Interviewer: The target is the DUF6673 domain-containing protein from Thomasclavelia ramosa.

Target sequence: MSLEELKKLYDIDFEDIDFLERYYNAYTKFNNRIKSIKKDGNVIEKLKKTCEYYRKFFDEIFGNGASNKLFGNKNNIRLLEETLMTLIQENERTNERMASRRMKVQPKNRAQRRNQK

Starting binder: SEELRQIRAVSRRQRLQVKYGVRAATYPSEREYEVFEQAALRMAAGDADAAHDEYRGADDVSPEFKRYMERALSRAEAEFEAEDQ

Predicted structure:
């Protein structure tokens, strides 16, 4: 699911501290849940658990019922993965934009470095 | 810059965990996932040689897992190199 599609349904703002907190908490839980998958189960059971953990991730960020609104009752692992990847990439872009703004606020340091002998 | 490298490393580790770690977690042993986690950490930090060494040098993981790690990290390495161009 694209960022544009997500933003039509939910507020996504990695500069908002409350959103960022929900995102990191949900990601930490997701990673721990994936790590805890039963190793001796069959492939279908493992895939079902994986889909469950993806859906919990989205519900934790966007609110109860969000995974049903985004994905319906379909358990398409590729779509779930893509959608999480979209959020990771938007967080990266936001952090890069914030870093760029800090560089623009320091023009004197760039001029001083060029003129130093 | 060091800040931009750190931002990319965090994002890249998360991308590796989602794209390859979900499947790595389905392998039979806890050790296999630990090896994945160490290799992913090194790959995300830009040390591809160290990342490949983590699973190639592991005596306690399956050959099937080693083949998976080779394919996954070679693909990730190529993708990250293209992004760095």
């Amino acid at each position: 699911m694209s960022l544009e599609e997500l933003k039509k349904l939910y507020d996504i703002d990695f500069e908002d501290i409350d959103f960022l907190e929900r995102y990191y908490n949900a990601y930490t839980k997701f990673n721990n849940r994936i790590k805890s998958i039963k190793k001796d189960g069959n492939v279908i059971e493992k895939l079902k658990k994986t889909c469950e953990y993806y859906r919990k991730f989205f519900d934790e960020i966007f609110g109860n019922g969000a995974s049903n609104k985004l994905f319906g009752n379909k358990n398409n692992i590729r779509l779930l993965e893509e959608t999480l990847m979209t959020l990771i990439q938007e967080n990266e872009r936001t952090n890069e934009r914030m870093a760029s703004r800090r560089m623009k606020v320091q023009p004197k340091n760039r001029a001083q470095r060029r003129n130093q002998k | 810059s060091e800040e931009l490298r750190q931002i990319r490393a965090v994002s890249r580790r998360q991308r590796l965990q989602v794209k390859y770690g979900v499947r790595a977690a389905t392998y039979p042993s806890e050790r296999e996932y630990e090896v994945f986690e160490q290799a992913a950490l090194r790959m995300a930090a830009g040390d591809a040689d160290a990342a490949h060494d983590e699973y190639r040098g592991a005596d306690d993981v399956s050959p099937e897992f080693k083949r998976y790690m080779e394919r996954a990290l070679s693909r990730a390495e190529a993708e990250f190199e293209a992004e760095d161009q």

All structures and binding outcomes here are computed predictions rather than assay measurements. How does the first candidate, with binder replacements S11D+K19F, fare?

Designer: It ranks far lower than the starting design, our baseline, and cannot be placed reliably on the target. In the baseline's first helix, S11 hydrogen-bonds to target E92 and K19 grazes target E81. Aspartate may repel E92, though the two replacements aren't separated.

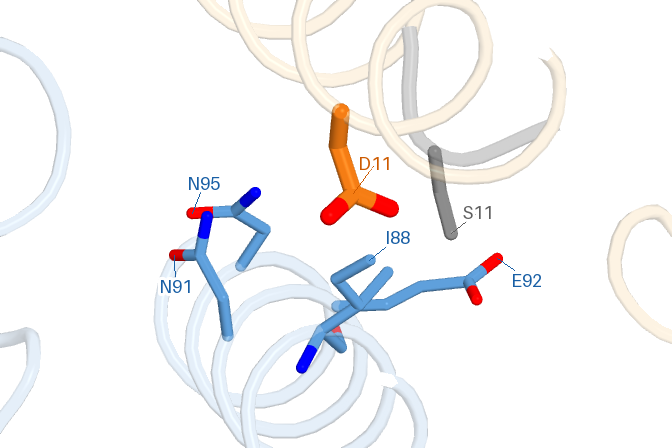
S11D near target I88, N91, E92 and N95, with the old side chain gray, the new one orange and target residues blue. The close-ups each come from a single predicted structure, whose polar contacts are dashed; some don't hold up in repeat predictions, and the text doesn't count them.

Interviewer: What about L4P+Q14L, in the same helix?

Designer: It underperforms badly in silico, and the binder shifts. Position 4 gives up its packing against target E96, while L14 meets target Y27 and I88 much as glutamine does. Proline may distort the helix, and leucine's side chain cannot hydrogen-bond.

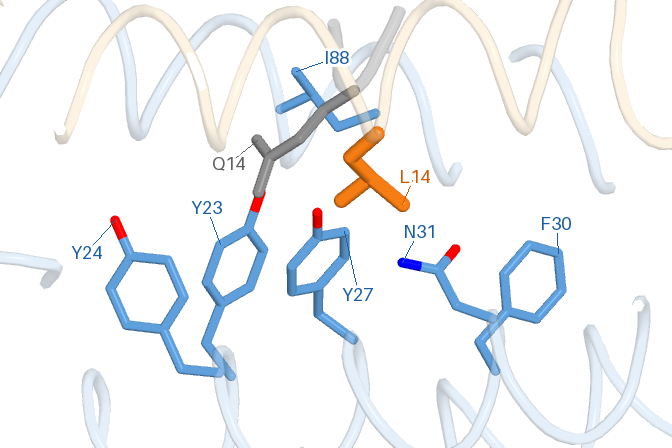
Q14L beside target Y23, Y27 and I88.

Interviewer: And K19N+E30S?

Designer: That is predicted to diminish binding sharply. N19 only brushes target M85, and S30, in the second helix, target K39. Binder A25 loses its packing with target I34, but these small changes hardly explain the drop.

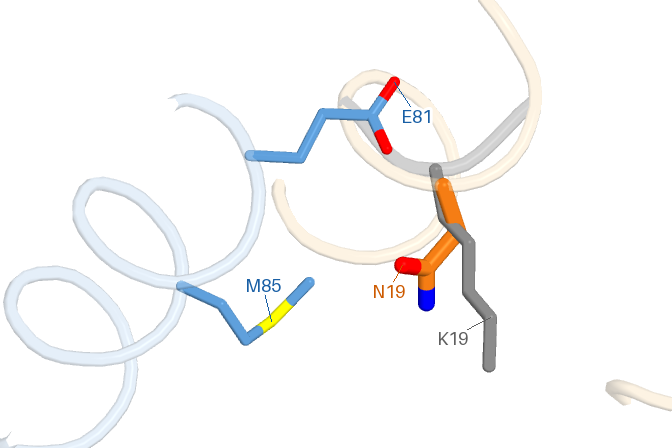
K19N with target E81 and M85.

Interviewer: How does S11Y+G21I do?

Designer: It is far inferior by the score. Y11 hydrogen-bonds to target Y24, N91 and N95, and I21 rests against target I34. However, binder A25 and T26 lose their backbone hydrogen bonds to target K39 and K46. The added bulk may lift the helix's end away.

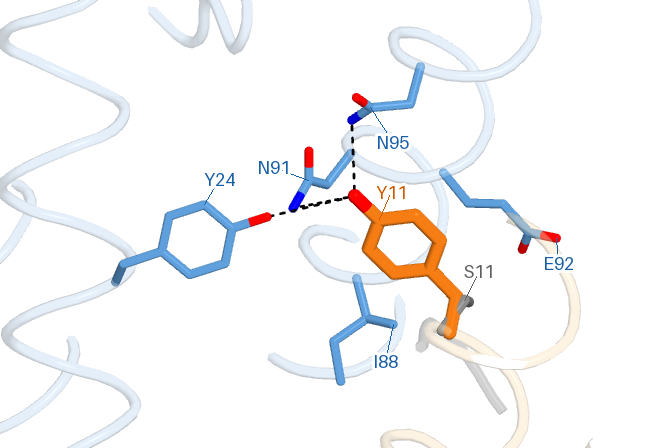
S11Y among target Y24, N91, E92 and N95.

Interviewer: What happens with K19I+Y33G?

Designer: The candidate ranks much lower. I19 gains packing with target M85, but glycine removes the ring that lies against target K35 and may also loosen the binder's second helix.

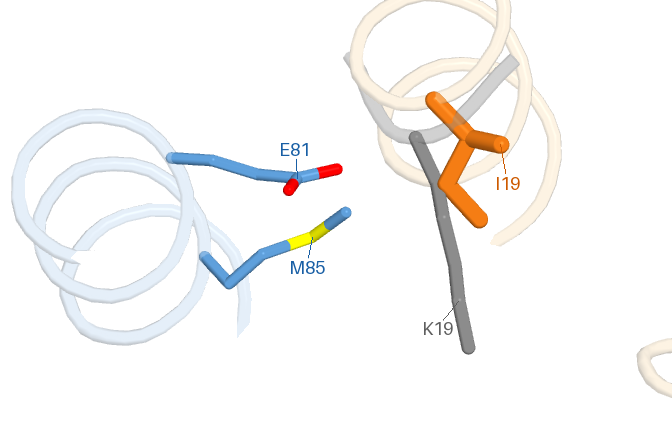
K19I near target E81 and M85.

Interviewer: And V18A+V22M?

Designer: The pair is predicted to be strongly deleterious, with no dependable bound arrangement. Baseline V18 nestles against target E81, L84 and M85, and V22 against target I34. Shrinking one valine and lengthening the other probably spoils a largely hydrophobic fit.

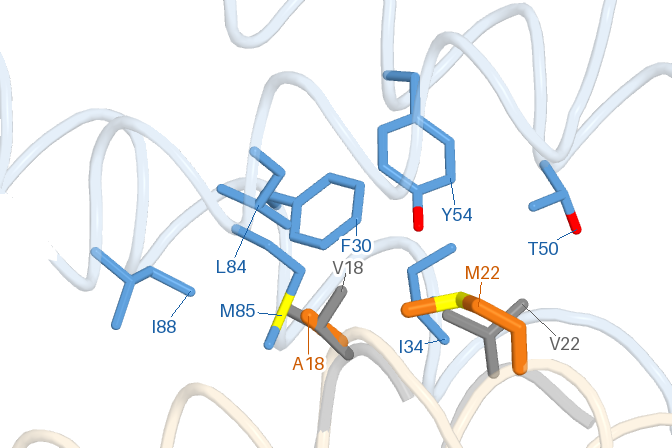
V18A+V22M among target F30, I34, L84 and M85.

Interviewer: What does E3W+V18W do?

Designer: It underperforms severely in silico, and its placement is uncertain. Replacing E3 removes the charge that pairs with target R102, and tryptophan may be too large for the space V18 occupies.

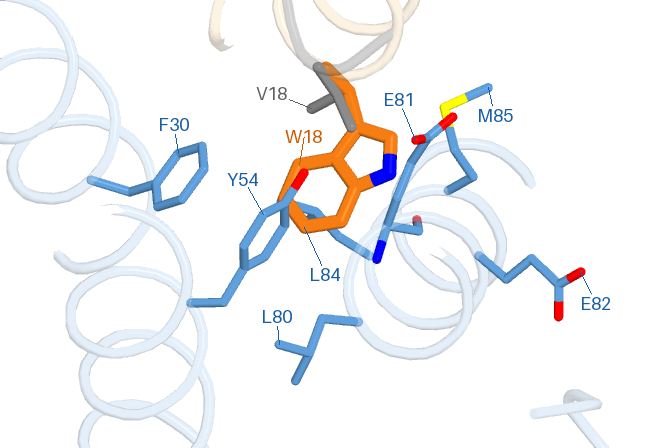
V18W laid onto the baseline's pose, near target Y54, E81, L84 and M85.

Interviewer: How about I7V+E30V?

Designer: It ranks lower. Binder I7 spans target E92, N95 and E96, whereas the shorter valine keeps only N95. V30 just skims target K39, so reduced packing at position 7 is a plausible cause.

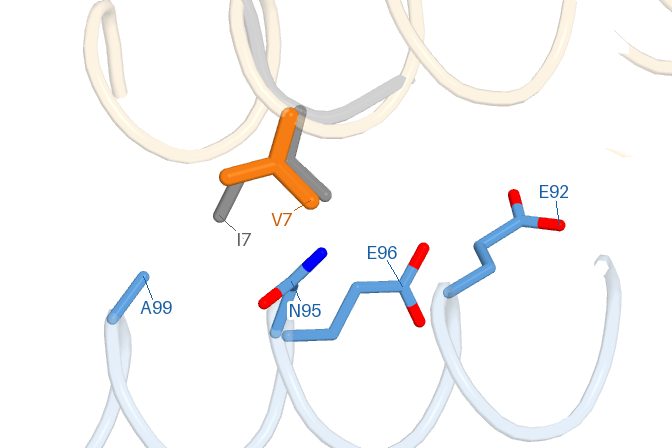
I7V facing target E92, N95 and E96.

Interviewer: And R8K+Y27R in the binder's first helix?

Designer: Binding is predicted to diminish greatly, and no trustworthy complex emerges. In the baseline, R8 only grazes target E92 and E96, and binder Y27 target K39. Arginine might repel that lysine, but such light contacts leave the result largely unexplained.

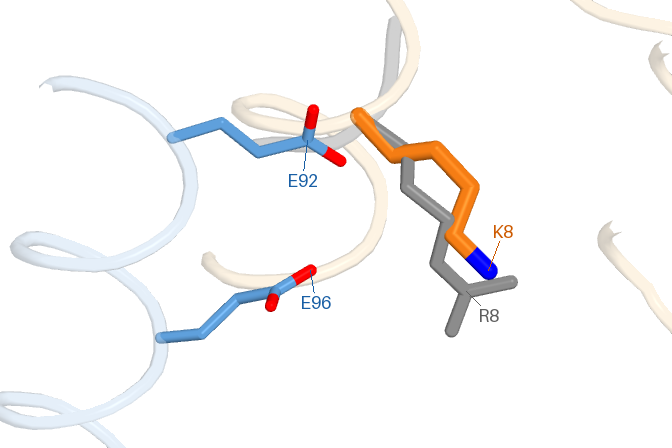
R8K laid onto the baseline's pose, beside target E92 and E96.

Interviewer: What comes of Q17E+T26I?

Designer: It is inferior by the score. E17 retains the hydrogen bond to target Y27, and I26 keeps its hold on target K46 while adding target L47. The contacts show no loss, though the new charge at 17 may be costly to shield from water.

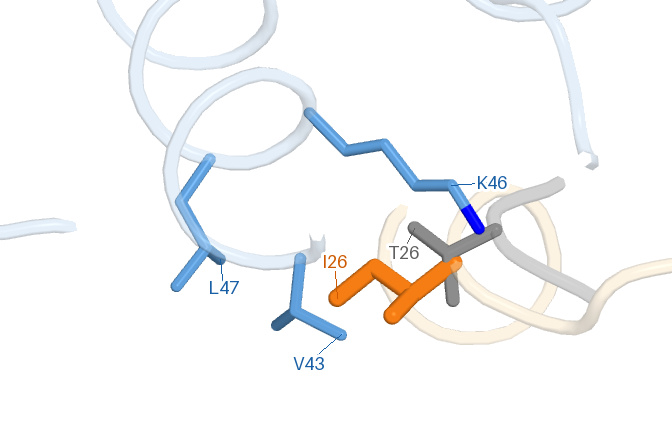
T26I with target V43, K46 and L47.

Interviewer: How does K19R+P28F compare?

Designer: It ranks higher and becomes the baseline. R19 lightly touches target E81 and M85, and F28, in a loop, brushes target K39 as proline does. The benefit may be indirect: binder V18, V22 and Y27 gain packing with target I88, F30 and V43, respectively, although binder Q17 loses its bond to target Y27.

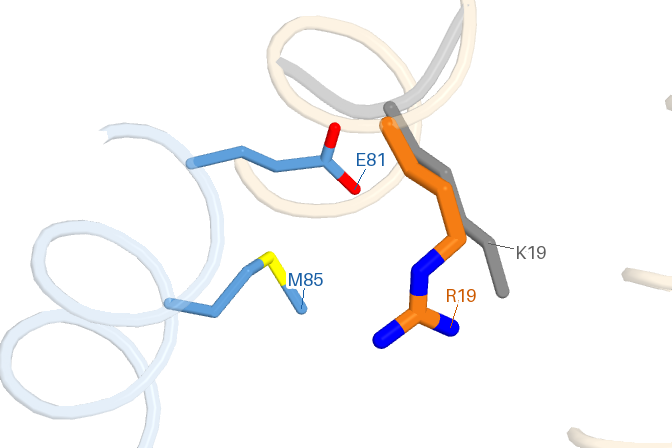
K19R beside target E81 and M85.

Interviewer: What about R19K+R75E on that baseline?

Designer: It is predicted to be roughly neutral, so the baseline stays. K19 makes the same faint contacts as arginine, and position 75, in the fourth helix, has no lasting contact either way. This suggests P28F matters more than K19R in the preceding gain.

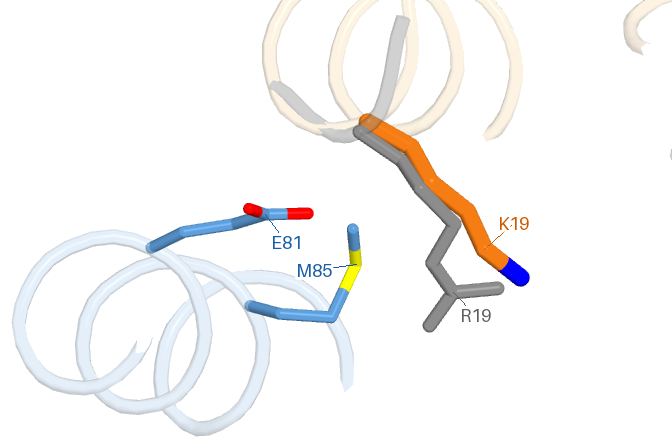
R19K beside target E81 and M85.

Interviewer: And S1N+G21D?

Designer: That ranks far lower. N1, at the binder's tip, settles against target M103, but D21 finds no stable partner, and binder Q14 loses a hydrogen bond to target Y23. The new packing at V18 and V22 also goes. With G21I, this hints that position 21 has little room, though neither replacement appears alone.

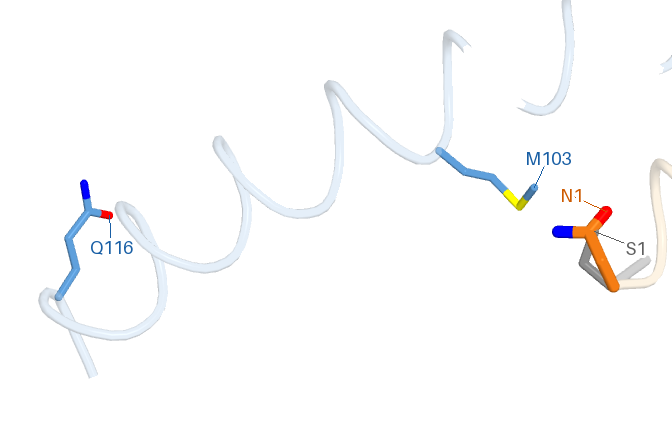
S1N near target M103 and Q116.

Interviewer: How does V22A+E37Y fare?

Designer: It is predicted to be highly deleterious. Baseline V22 fits among target F30, I34, T50 and Y54, a patch alanine scarcely reaches. In the second helix, Y37 leans on target K35 but forfeits the salt bridge. Either loss could matter.

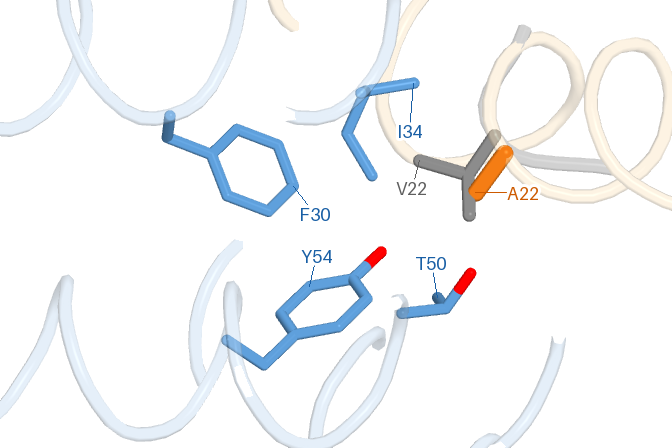
V22A among target F30, I34, T50 and Y54.

Interviewer: What about V18P+A25P?

Designer: It is much inferior by the score. P18 keeps target L84 and M85 but loses E81 and I88, and P25 comes away from target I34. Proline lacks the backbone hydrogen that helices rely on, so two probably disrupt this one.

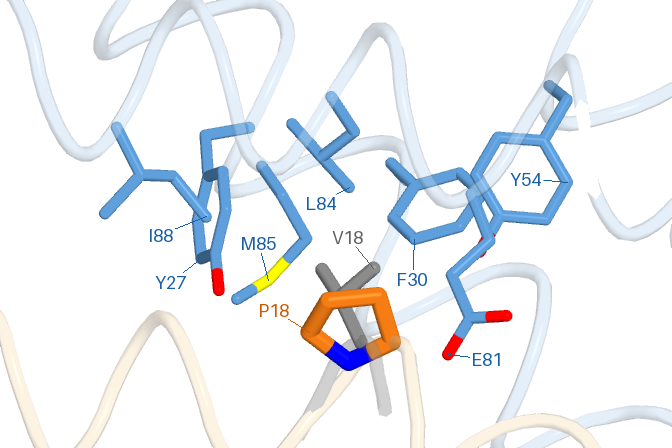
V18P with target E81, L84, M85 and I88.

Interviewer: And R15I+A25D?

Designer: The candidate underperforms in silico. I15 preserves packing with target M85 and I88 but drops the salt bridge to target E92, which now has binder E83 nearby. D25 gains a salt bridge to target K39, apparently too little compensation.

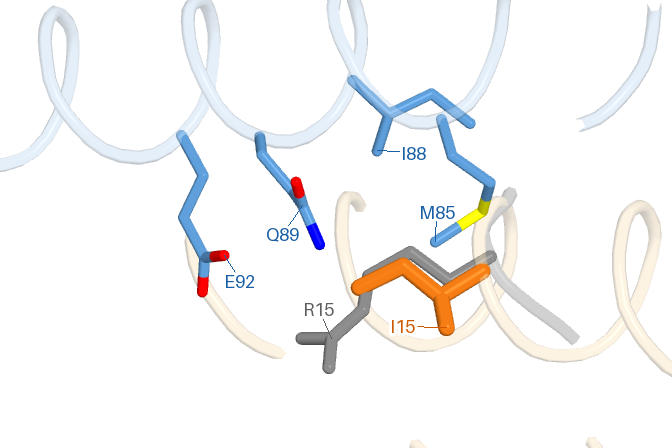
R15I facing target M85, I88 and E92.

Interviewer: What does Q17E+E79R give?

Designer: It ranks much lower, with no convincing binding geometry. In this baseline, Q17 hydrogen-bonds to target N31, while E79, in the fourth helix, makes no persistent contact. Both candidates carrying Q17E lose ground, suggesting a preference for the neutral amide without proving it.

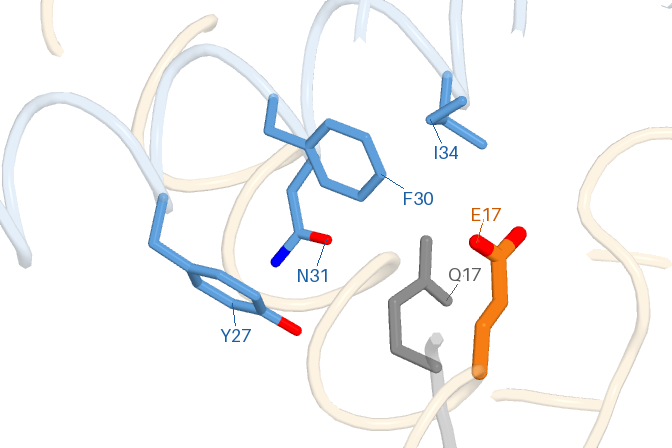
Q17E laid onto the baseline's pose, near target Y27, F30, N31 and I34.

Interviewer: How about S11I+T26I?

Designer: It is predicted to boost binding and becomes the baseline. I11 trades serine's hydrogen bond to target E92 for packing across target N91 and E92. I26 keeps the backbone bond to target K46 and extends its packing from target K46 and L47 to T50. Broader nonpolar contact may outweigh some packing lost at binder E3, I7 and V18, but neither replacement earns the credit alone.

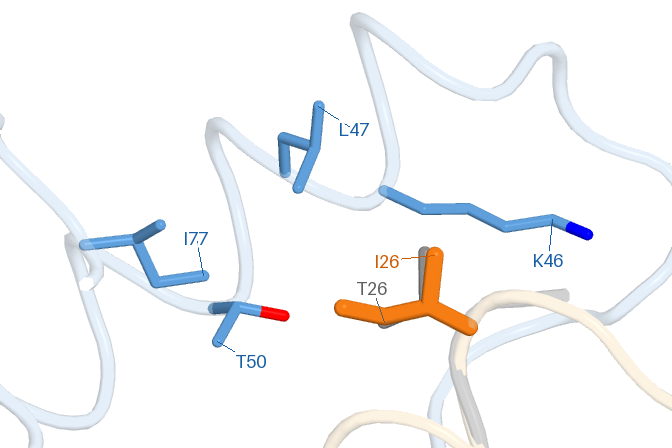
T26I among target K46, L47, T50 and I77.

Interviewer: Which design is best overall?

Designer: The one carrying S11I+K19R+T26I+P28F, which ranks far higher than the start and has a confidently predicted interface.

Final binder: SEELRQIRAVIRRQRLQVRYGVRAAIYFSEREYEVFEQAALRMAAGDADAAHDEYRGADDVSPEFKRYMERALSRAEAEFEAEDQ

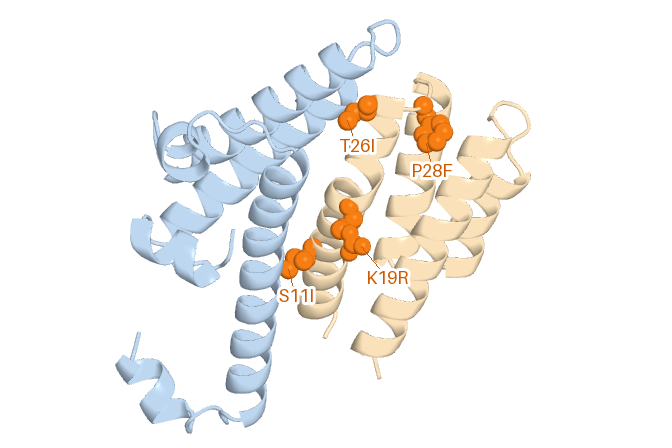
The whole final complex, with the target pale blue, the binder pale orange and the side chains of S11I+K19R+T26I+P28F as orange spheres.

Interviewer: What does this target want from a binder?

Designer: The predictions favor an unbroken first helix with medium-sized, branched hydrophobic side chains. V18 meets target L84, M85 and I88, and V22 meets target F30 and I34. Isoleucines flank them: 7 against target N95, 11 against target N91 and E92, and 26 against target K46, L47 and T50. Phenylalanine at 28 seems to help indirectly.

Around that core, they favor neutral amides at binder 14 and 17, bonding to target Y23 and N31. They also favor complementary charges, with binder E3, R15, R23 and E37 pairing with target R102, E92, E81 and K35, respectively. Binder Y33 adds a ring against that same lysine.

Because the replacements come in pairs, individual warnings are tentative. Still, the predictions argue against proline in the first helix, acidic side chains at 11 or 17, enlarging G21, trimming I7 or Y33, resizing V18 or V22, and giving up the salt bridges.